The target is a PTS EIIA type-4 domain-containing protein from Bacteria candidate phyla, or possibly one domain of it: MIYGIFTGHSNFALNAVESVEKIIGVQDNYSIVSNKELSSEDIFKTFQDILTENVKELHVFIFIDFYGSSISLPSMRIKQMYDSKVTLVFGYNMPMLLDFFIHRDKKNPLELQSKLIEVGRMGIR

The starting binder is a nanobody: QLQLVESGGGLVQAGGSMRLSCAASRNIVNYYRGWHRQAPGKQRELVAKIILDRTDYADSVKGRFTISRDNTKNTVYLQMNSLKVEDTAVYYCAAWADSIEDAYWGQGTQVTVSS

The two are predicted to dock like this:
């Protein structure tokens, strides 16, 4: 199963996912994480809990609003620890999120990651 | 849209207890979740808030009220013990990332404490 974690400043992630759900209907198997000023350790524990408490055969895509944000370090640490179970995506947009929810049950994580990056870049003109 | 739904309000005698619930329609993490209340003719005031494992309470309710969460149900609770007549108010749950001014609010639930 491919699970989504959508992170962002303020309500960025929540509003983005709500906008996707307006278009394609309500989705499941995801969490919205604010990158509000909590410690890197609190954020790391949040990701670790999602990976360990829900998990048989879970693969997690962590979407981070931009590269170098405060959530980047805890995300990289989770990737380092859970390598094969985690994919990081920095700088997401609406085409990427639409494609993620439509195709996550049809592609393996590597195929999905490559497609999301392509779709995201092609969505910018 | 994120929706917050309160339940559990009603009438209770002074000295009694009551538990409020607030369910969120989305799994939101690292958001403040809180309870505010508004008595007739008064301004809405913070009662309790929680983020991750951290809690904070208004002085008027410390030791009597407890905020907690159940992440599996996207729900926060307010356990209210040793209730007083001055606790009578409409109780609203809220969720916010950075500022209460951008919070999502529930519809409110009435709590009435009779002497």
């Amino acid at each position: 199963m491919i699970y989504g974690i959508f992170t962002g400043h303020s309500n960025f992630a929540l509003n983005a996912v709500e906008s996707v759900e307006k278009i394609i209907g309500v989705q499941d198997n995801y969490s919205i994480v604010s990158n509000k000023e909590l410690s890197s350790e609190d954020i790391f524990k949040t990701f670790q809990d999602i990976l360990t408490e829900n998990v048989k055969e879970l693969h997690v895509f962590i979407f981070i609003d931009f590269y170098g944000s405060s959530i980047s370090l805890p995300s990289m640490r989770i990737k380092q620890m859970y390598d094969s179970k985690v994919t990081l995506v920095f700088g997401y947009n609406m085409p990427m999120l639409l494609d993620f929810f439509i195709h996550r049950d049809k592609k393996n994580p590597l195929e999905l990651q490559s497609k999301l990056i392509e779709v995201g870049r092609m969505g910018i003109r | 849209q994120l929706q917050l739904v309160e339940s559990g309000g009603g009438l209770v005698q002074a000295g009694g207890s009551m538990r409020l619930s607030c369910a969120a329609s989305r799994n939101i993490v690292n958001y403040y979740r809180g309870w505010h209340r508004q008595a007739p003719g008064k301004q809405r005031e913070l009662v309790a808030k929680i983020i991750l494992d951290r809690t904070d309470y208004a002085d008027s309710v410390k030791g009597r009220f407890t905020i907690s969460r159940d992440n599996t149900k996207n729900t926060v609770y307010l356990q209210m013990n040793s209730l007083k007549v001055e606790d009578t108010a409409v109780y609203y749950c809220a969720a916010w990332a950075d500022s209460i001014e951008d919070a999502y609010w529930g519809q409110g639930t009435q709590v009435t404490v009779s002497s």

The site centres on the target's strand from Tyr30 to Ser34. Around it lie target loops carrying Ser10, Asn11 and Lys36 to Leu38, and helices carrying Leu14, Glu18, Glu21, Asp42, Thr46 and Ile50. Numbering is sequential along each chain and follows no antibody scheme.

All structures and outcomes here are computed predictions, and none comes from an experiment. Each mutant is made from the parent, the best binder so far. Residues belong to the binder unless marked as the target's.

Problem. In CDR1, Val29 pairs its backbone with the target strand and rests against target Val33 and Thr46, while Tyr31 hydrogen-bonds to target Asn11. What happens with alanine in place of Val29 and phenylalanine in place of Tyr31?

Solution. The modelled interface deteriorates, and the parent stays. The mutant has no reliable pose. Lost packing or the missing hydroxyl could be responsible.

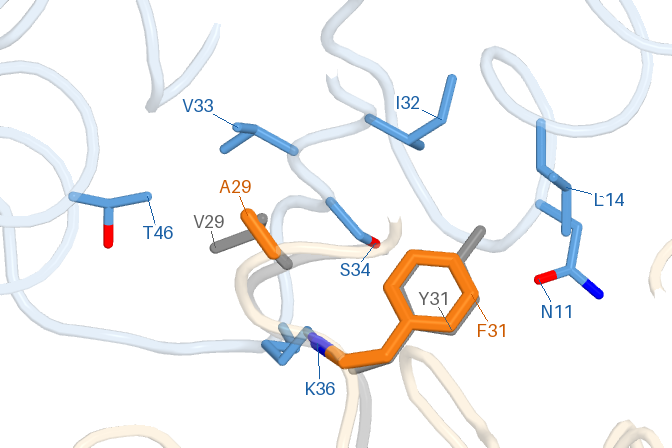
Alanine in place of Val29 and phenylalanine in place of Tyr31 near target Asn11 and Val33, with old side chains gray, new ones orange and target residues blue. In every panel, a dashed line is a polar contact in that particular model; a bond that most other predictions lack is treated as absent in the text.

Problem. Beside Val29, Asn30 hydrogen-bonds to the backbone of target Ser34 and contacts target Leu38. How does tyrosine in place of Val29 fare with serine in place of Asn30?

Solution. The pair is predicted to boost binding, and this mutant becomes the parent. Tyr29 keeps the backbone pairing, lies against target Ser31, Thr46 and Ile50, and hydrogen-bonds to target Asn54. Ser30 preserves the bond to target Ser34. The ring's reach from strand to helix may help, as may the smaller neighbour.

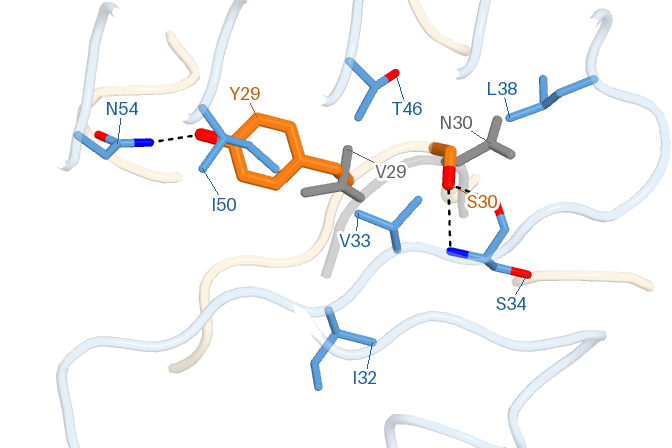
Tyrosine in place of Val29 and serine in place of Asn30, near target Ser34, Thr46 and Ile50.

Problem. Arg26 forms a salt bridge with target Glu21, and both it and Asn27 hydrogen-bond to target Tyr30. What follows from phenylalanine in place of Arg26 and tyrosine in place of Asn27?

Solution. These CDR1 mutations are predicted to be harmful and are dropped. Phe26 meets target Leu14, Glu18 and Tyr30, but that packing apparently cannot replace the salt bridge and hydrogen bonds.

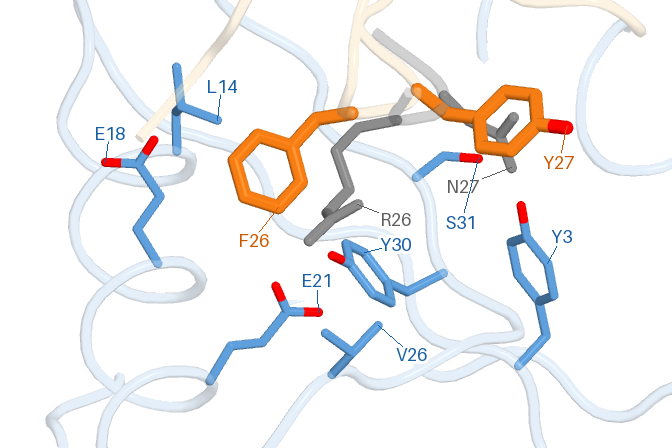
Phenylalanine in place of Arg26 and tyrosine in place of Asn27, near target Glu21 and Tyr30.

Problem. Asn27 and Tyr29 both touch target Ser31 and pair with the strand's backbone. What about leucine in place of Asn27 and glycine in place of Tyr29?

Solution. The modelled interface deteriorates sharply, so the parent stands. Leu27 loses the bond to target Tyr30, and Gly29 retains only its backbone bond to target Ile32. Glycine removes the ring's packing and probably loosens the paired backbone too.

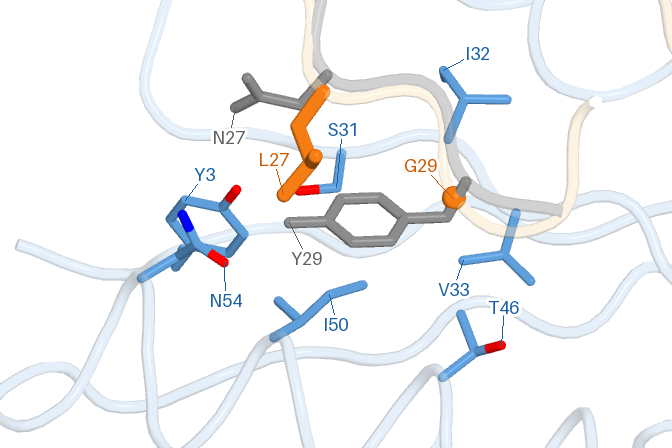
Leucine in place of Asn27 and glycine in place of Tyr29, near target Ser31 and Ile32.

Problem. Tyr29 covers target Thr46 and Ile50, while Leu52 in CDR2 leans on target Asp42. What does serine in place of each do?

Solution. It is predicted to diminish binding greatly, and the mutant is discarded. No dependable pose emerges, though small polar side chains plausibly leave this helical surface uncovered.

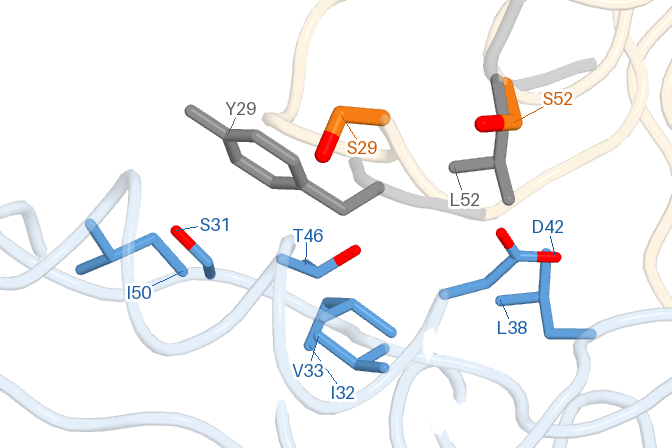
Serine in place of both Tyr29 and Leu52, near target Asp42, Thr46 and Ile50.

Problem. Ile28 grazes target Ile32, and Ser30 bonds to the backbone of target Ser34. How does phenylalanine in place of each fare?

Solution. The pair is predicted to be very harmful and is not kept. Phe30 contacts a broad patch including target Val33, Leu38 and Ile43, but Leu2 leaves target Leu14 and Arg54 loses a salt bridge with target Asp42. The added bulk may shift the binder at the expense of its outer contacts.

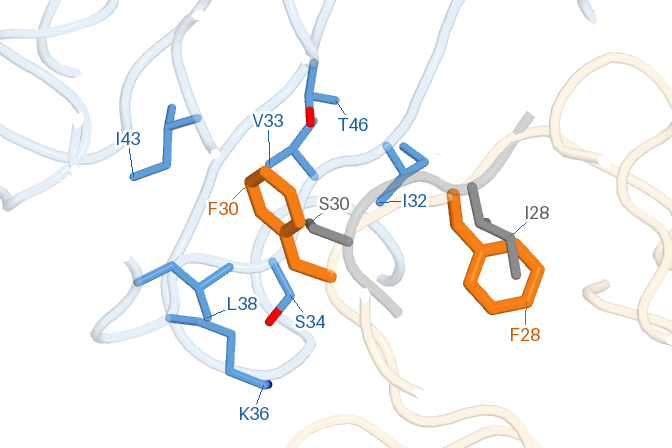
Phenylalanine in place of both Ile28 and Ser30, near target Ile32, Leu38 and Ile43.

Problem. Ser30 sits by target Ser34, and Ala97 in CDR3 touches target Ser10. What comes of tyrosine in place of Ser30 and asparagine in place of Ala97?

Solution. The modelled interface deteriorates severely, leaving the parent unchanged. Crowding at position 30 is possible, but there is no trustworthy pose to show it.

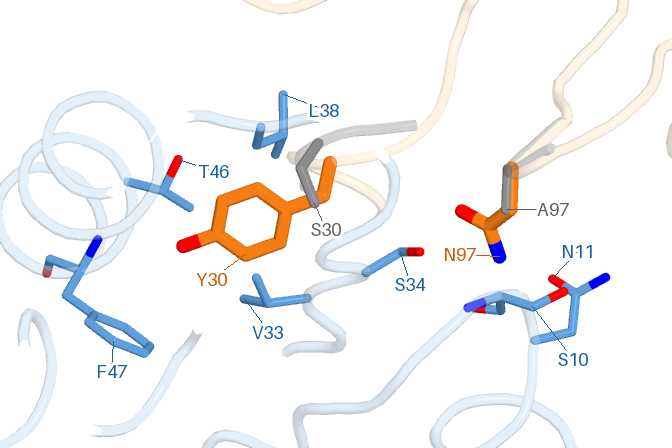
Tyrosine in place of Ser30 and asparagine in place of Ala97, overlaid on the parent's pose near target Ser10 and Ser34.

Problem. Tyr31 hydrogen-bonds to target Asn11 and lies against target Ser34. What is the effect of arginine in place of Tyr31?

Solution. This mutation alone is predicted to diminish binding greatly and is rejected. The binder cannot be placed with confidence. Arginine offers hydrogen bonds, but its flexible, charged chain is probably a poor substitute for a flat ring.

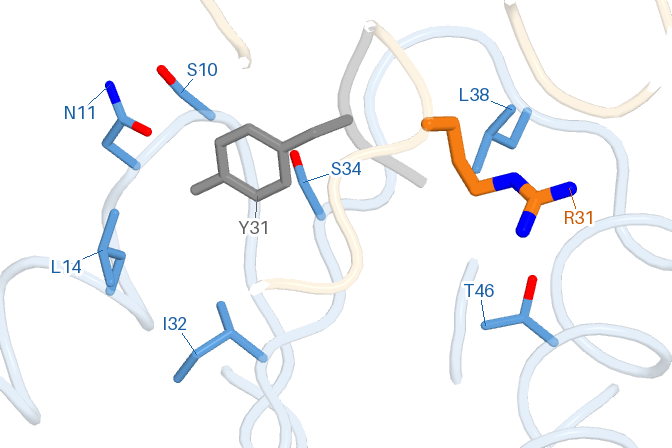
Arginine in place of Tyr31, overlaid on the parent's pose near target Asn11 and Ser34.

Problem. Facing the same target residues, how does neutral glutamine in place of Tyr31 do?

Solution. It too is predicted to be very harmful and is dropped, again without a reliable pose. Charge therefore seems not to be the whole explanation, and tyrosine's shape and reach probably matter.

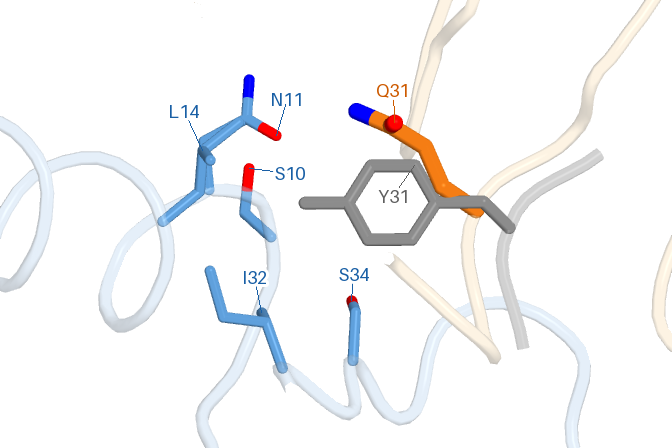
Glutamine in place of Tyr31, near target Asn11, Leu14 and Ser34.

Problem. Ser30 contributes a hydrogen bond to the backbone of target Ser34. What happens with glycine in place of Ser30?

Solution. The modelled interface improves, giving a new parent. Gly30 only brushes target Ser34 and Leu38, but Tyr29 gains contact with target Val33, and Tyr32 and Ile51 with target Glu37. Removing the side chain seems to let the surrounding residues settle closer, outweighing the lost bond.

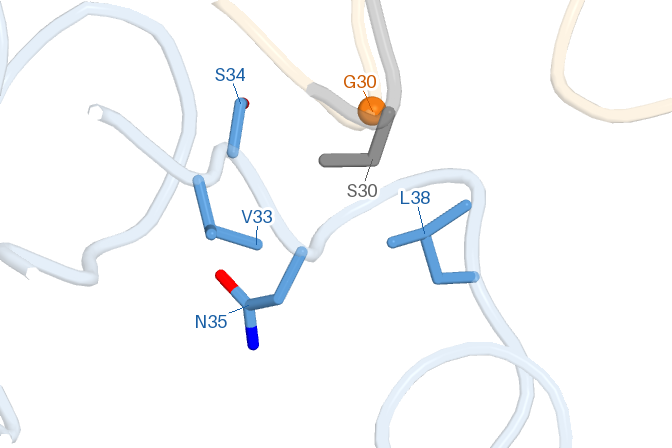
Glycine in place of Ser30, near target Val33, Ser34 and Leu38.

Problem. Leu52 now rests on target Leu38 and Asp42. What does tyrosine in place of Leu52 do?

Solution. It is predicted to be harmless but no real gain, so the parent stays. Tyr52 keeps target Asp42 and trades target Leu38 for target Lys45, apparently an even exchange.

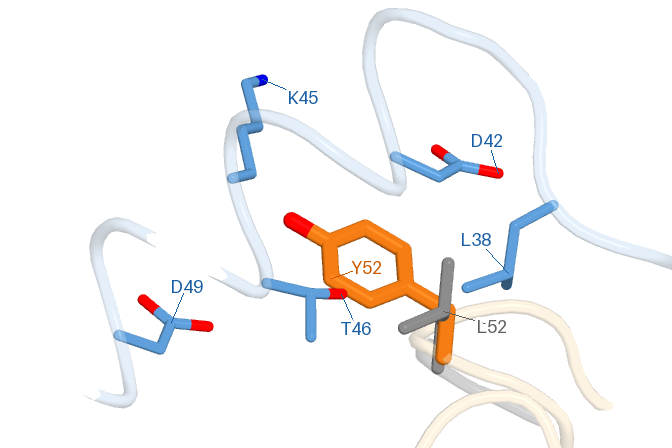
Tyrosine in place of Leu52, near target Leu38, Asp42 and Lys45.

Problem. Arg26 engages target Glu21 and Tyr30, while Tyr104 in CDR3 contacts target Leu14. What follows from lysine in place of Arg26 and isoleucine in place of Tyr104?

Solution. Together they are predicted to be helpful, and both pass into the parent. Lys26 keeps the salt bridge and hydrogen bond while lying along target Leu14 and Glu18. Ile104 hardly reaches target Leu14. Lysine may fit this acidic helix better, although neither mutation is tested alone.

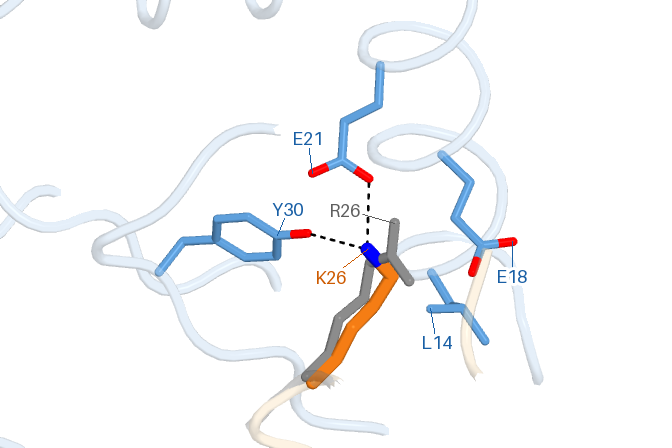
Lysine in place of Arg26, near target Leu14, Glu18, Glu21 and Tyr30.

Problem. Tyr29 spans target Ser31, Val33, Thr46 and Ile50, and Tyr31 bonds to target Asn11. What about valine in place of Tyr29 and methionine in place of Tyr31?

Solution. The modelled interface deteriorates greatly, and both tyrosines stay. Val29 keeps the backbone pairing but packs only against target Thr46, while Met31 skims target Asn11 and Ser34 without a hydrogen bond. Hydrophobic character alone appears insufficient here.

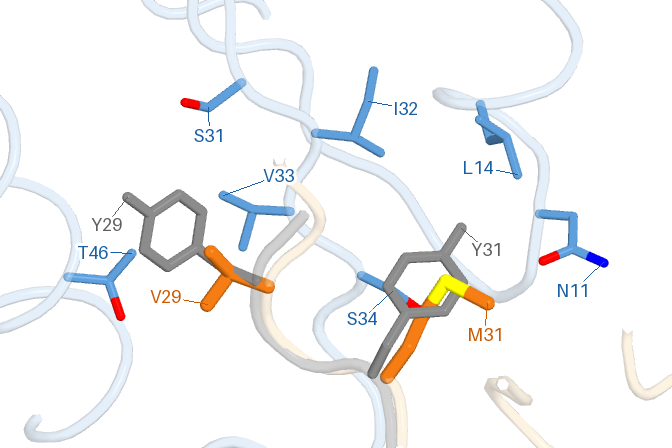
Valine in place of Tyr29 and methionine in place of Tyr31, near target Asn11 and Thr46.

Problem. In CDR2, Leu52 touches target Leu38 and Asp42, and Arg54 forms a salt bridge with that aspartate and bonds to the backbone of target Glu37. How do phenylalanine in place of Leu52 and tyrosine in place of Arg54 fare?

Solution. They are predicted to diminish binding and are set aside. Phe52 meets target Ser39 and Asp42, Tyr54 hydrogen-bonds to target Asp42, and Ile51 loses target Glu37 and Leu38. A neutral donor may serve this acidic spot less well than arginine.

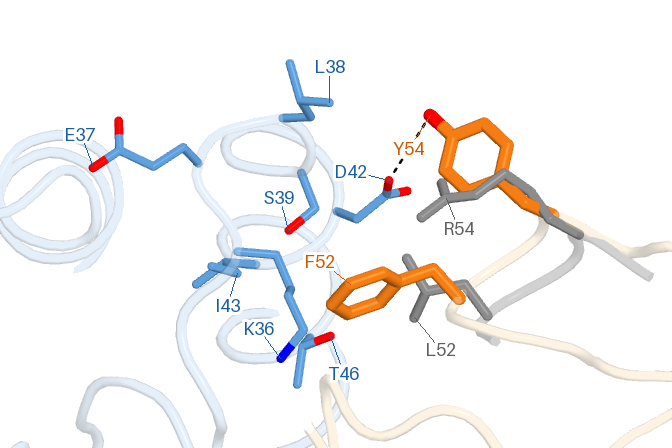
Phenylalanine in place of Leu52 and tyrosine in place of Arg54, near target Glu37 and Asp42.

Problem. Asn27 bonds to the backbone of target Tyr30, and Ala97 touches target Ser10. What comes of leucine in place of Asn27 and threonine in place of Ala97?

Solution. The modelled interface is about unchanged, and the parent is retained. Leu27 loses that bond but still contacts target Ser31 and pairs with target Ile32. Thr97 makes only glancing contacts. Position 27 may work mainly through its backbone, which points to Gly29 as the trouble in the earlier Leu27 mutant.

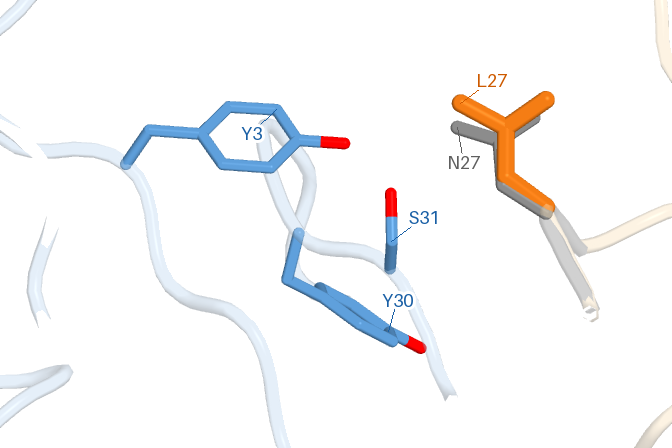
Leucine in place of Asn27, near target Tyr3, Tyr30 and Ser31.

Problem. Gly30 lightly touches target Ser34 and Leu38, while Arg54 holds target Glu37 and Asp42. What happens with alanine in place of Gly30 and glutamate in place of Arg54?

Solution. The combination is predicted to be harmful and is dropped. Ala30 makes only faint contacts, Glu54 has no lasting partner, and Tyr32 shifts from target Glu37 to target Lys36. Repulsion from target Asp42 is a likely cause, though the added methyl may contribute.

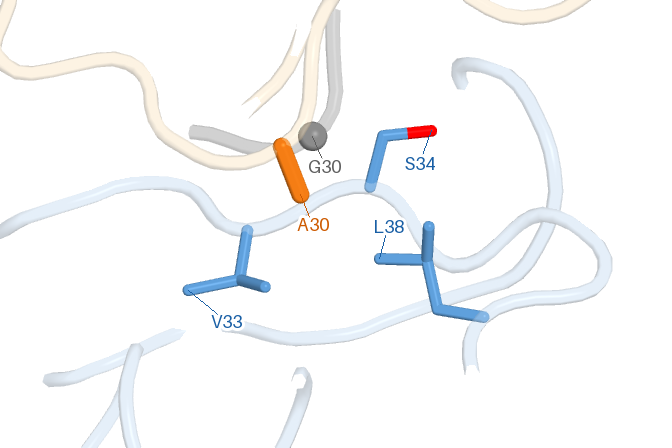
Alanine in place of Gly30, near target Val33, Ser34 and Leu38.

Problem. Asp98 in CDR3 hydrogen-bonds to target Ser10 and forms a salt bridge with target Lys36. What does tyrosine in place of Asp98 do?

Solution. It is predicted to diminish binding sharply, so aspartate stays. Tyr98 merely rests against target Lys36, and Tyr32 loses its hydrogen bond to target Glu37. A compact carboxylate seems suited to linking these two target loops.

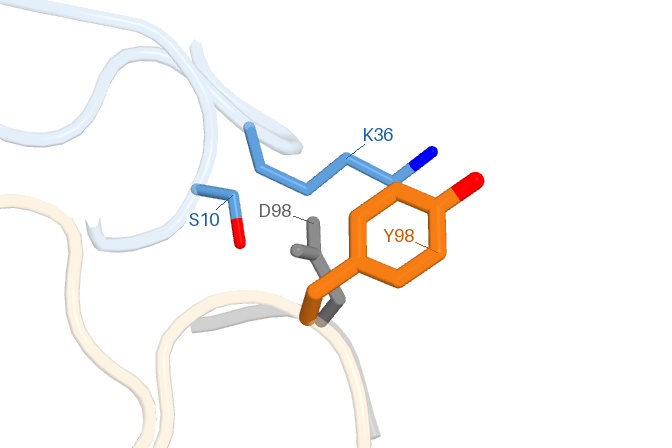
Tyrosine in place of Asp98, near target Ser10 and Lys36.

Problem. Gly30 lies just within reach of target Ser34 and Leu38. How does arginine in place of Gly30 fare?

Solution. The modelled interface deteriorates severely, and glycine remains. Arg30 contacts target Val33 and Thr46 and bonds to the backbone of target Ser34 and Lys36. However, Tyr32 and Ile51 lose their packing on target Glu37, and Asp98 loses its salt bridge. As with phenylalanine, a large residue here seems to gain contacts by displacing others.

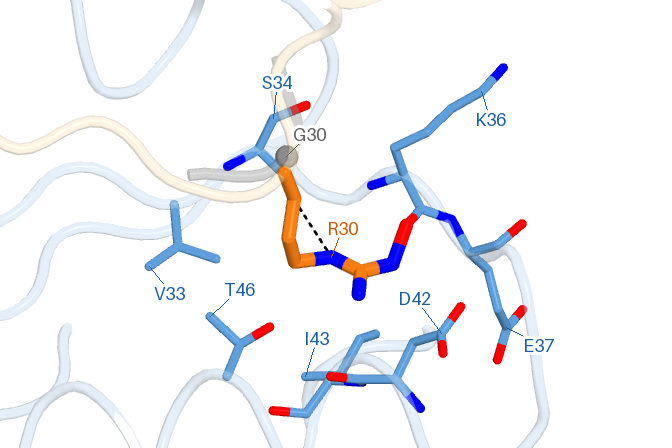
Arginine in place of Gly30, near target Val33, Lys36 and Thr46.

The best design overall carries Lys26, Tyr29, Gly30 and Ile104, and its confidently modelled interface is greatly improved over the start: QLQLVESGGGLVQAGGSMRLSCAASKNIYGYYRGWHRQAPGKQRELVAKIILDRTDYADSVKGRFTISRDNTKNTVYLQMNSLKVEDTAVYYCAAWADSIEDAIWGQGTQVTVSS

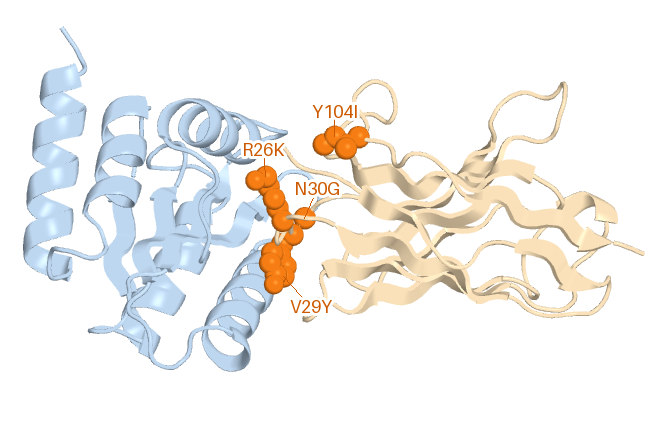
The final complex, with the target pale blue, the binder pale orange and side chains that differ from the start as orange spheres.

Against this target, the predictions favor a CDR1 whose backbone pairs with target Ile32 and Ser34 through positions 27 and 29. They favor tyrosine at 29 to span strand and helix, glycine at 30 for a close approach, and tyrosine at 31 to reach target Asn11. Around this core they favor complementary charges: Lys26 for target Glu21, Arg54 for target Asp42 and Asp98 for target Lys36. Single mutations support the choices at 30, 31 and 98, while those at 26, 29 and 54 rest on paired ones.

Positions 27, 52 and 97 appear to allow some variation. The changes to avoid, by these predictions, are shrinking residue 29, adding bulk at 30, replacing Tyr31 and giving up the salt bridges, even when the new side chain makes contacts of its own.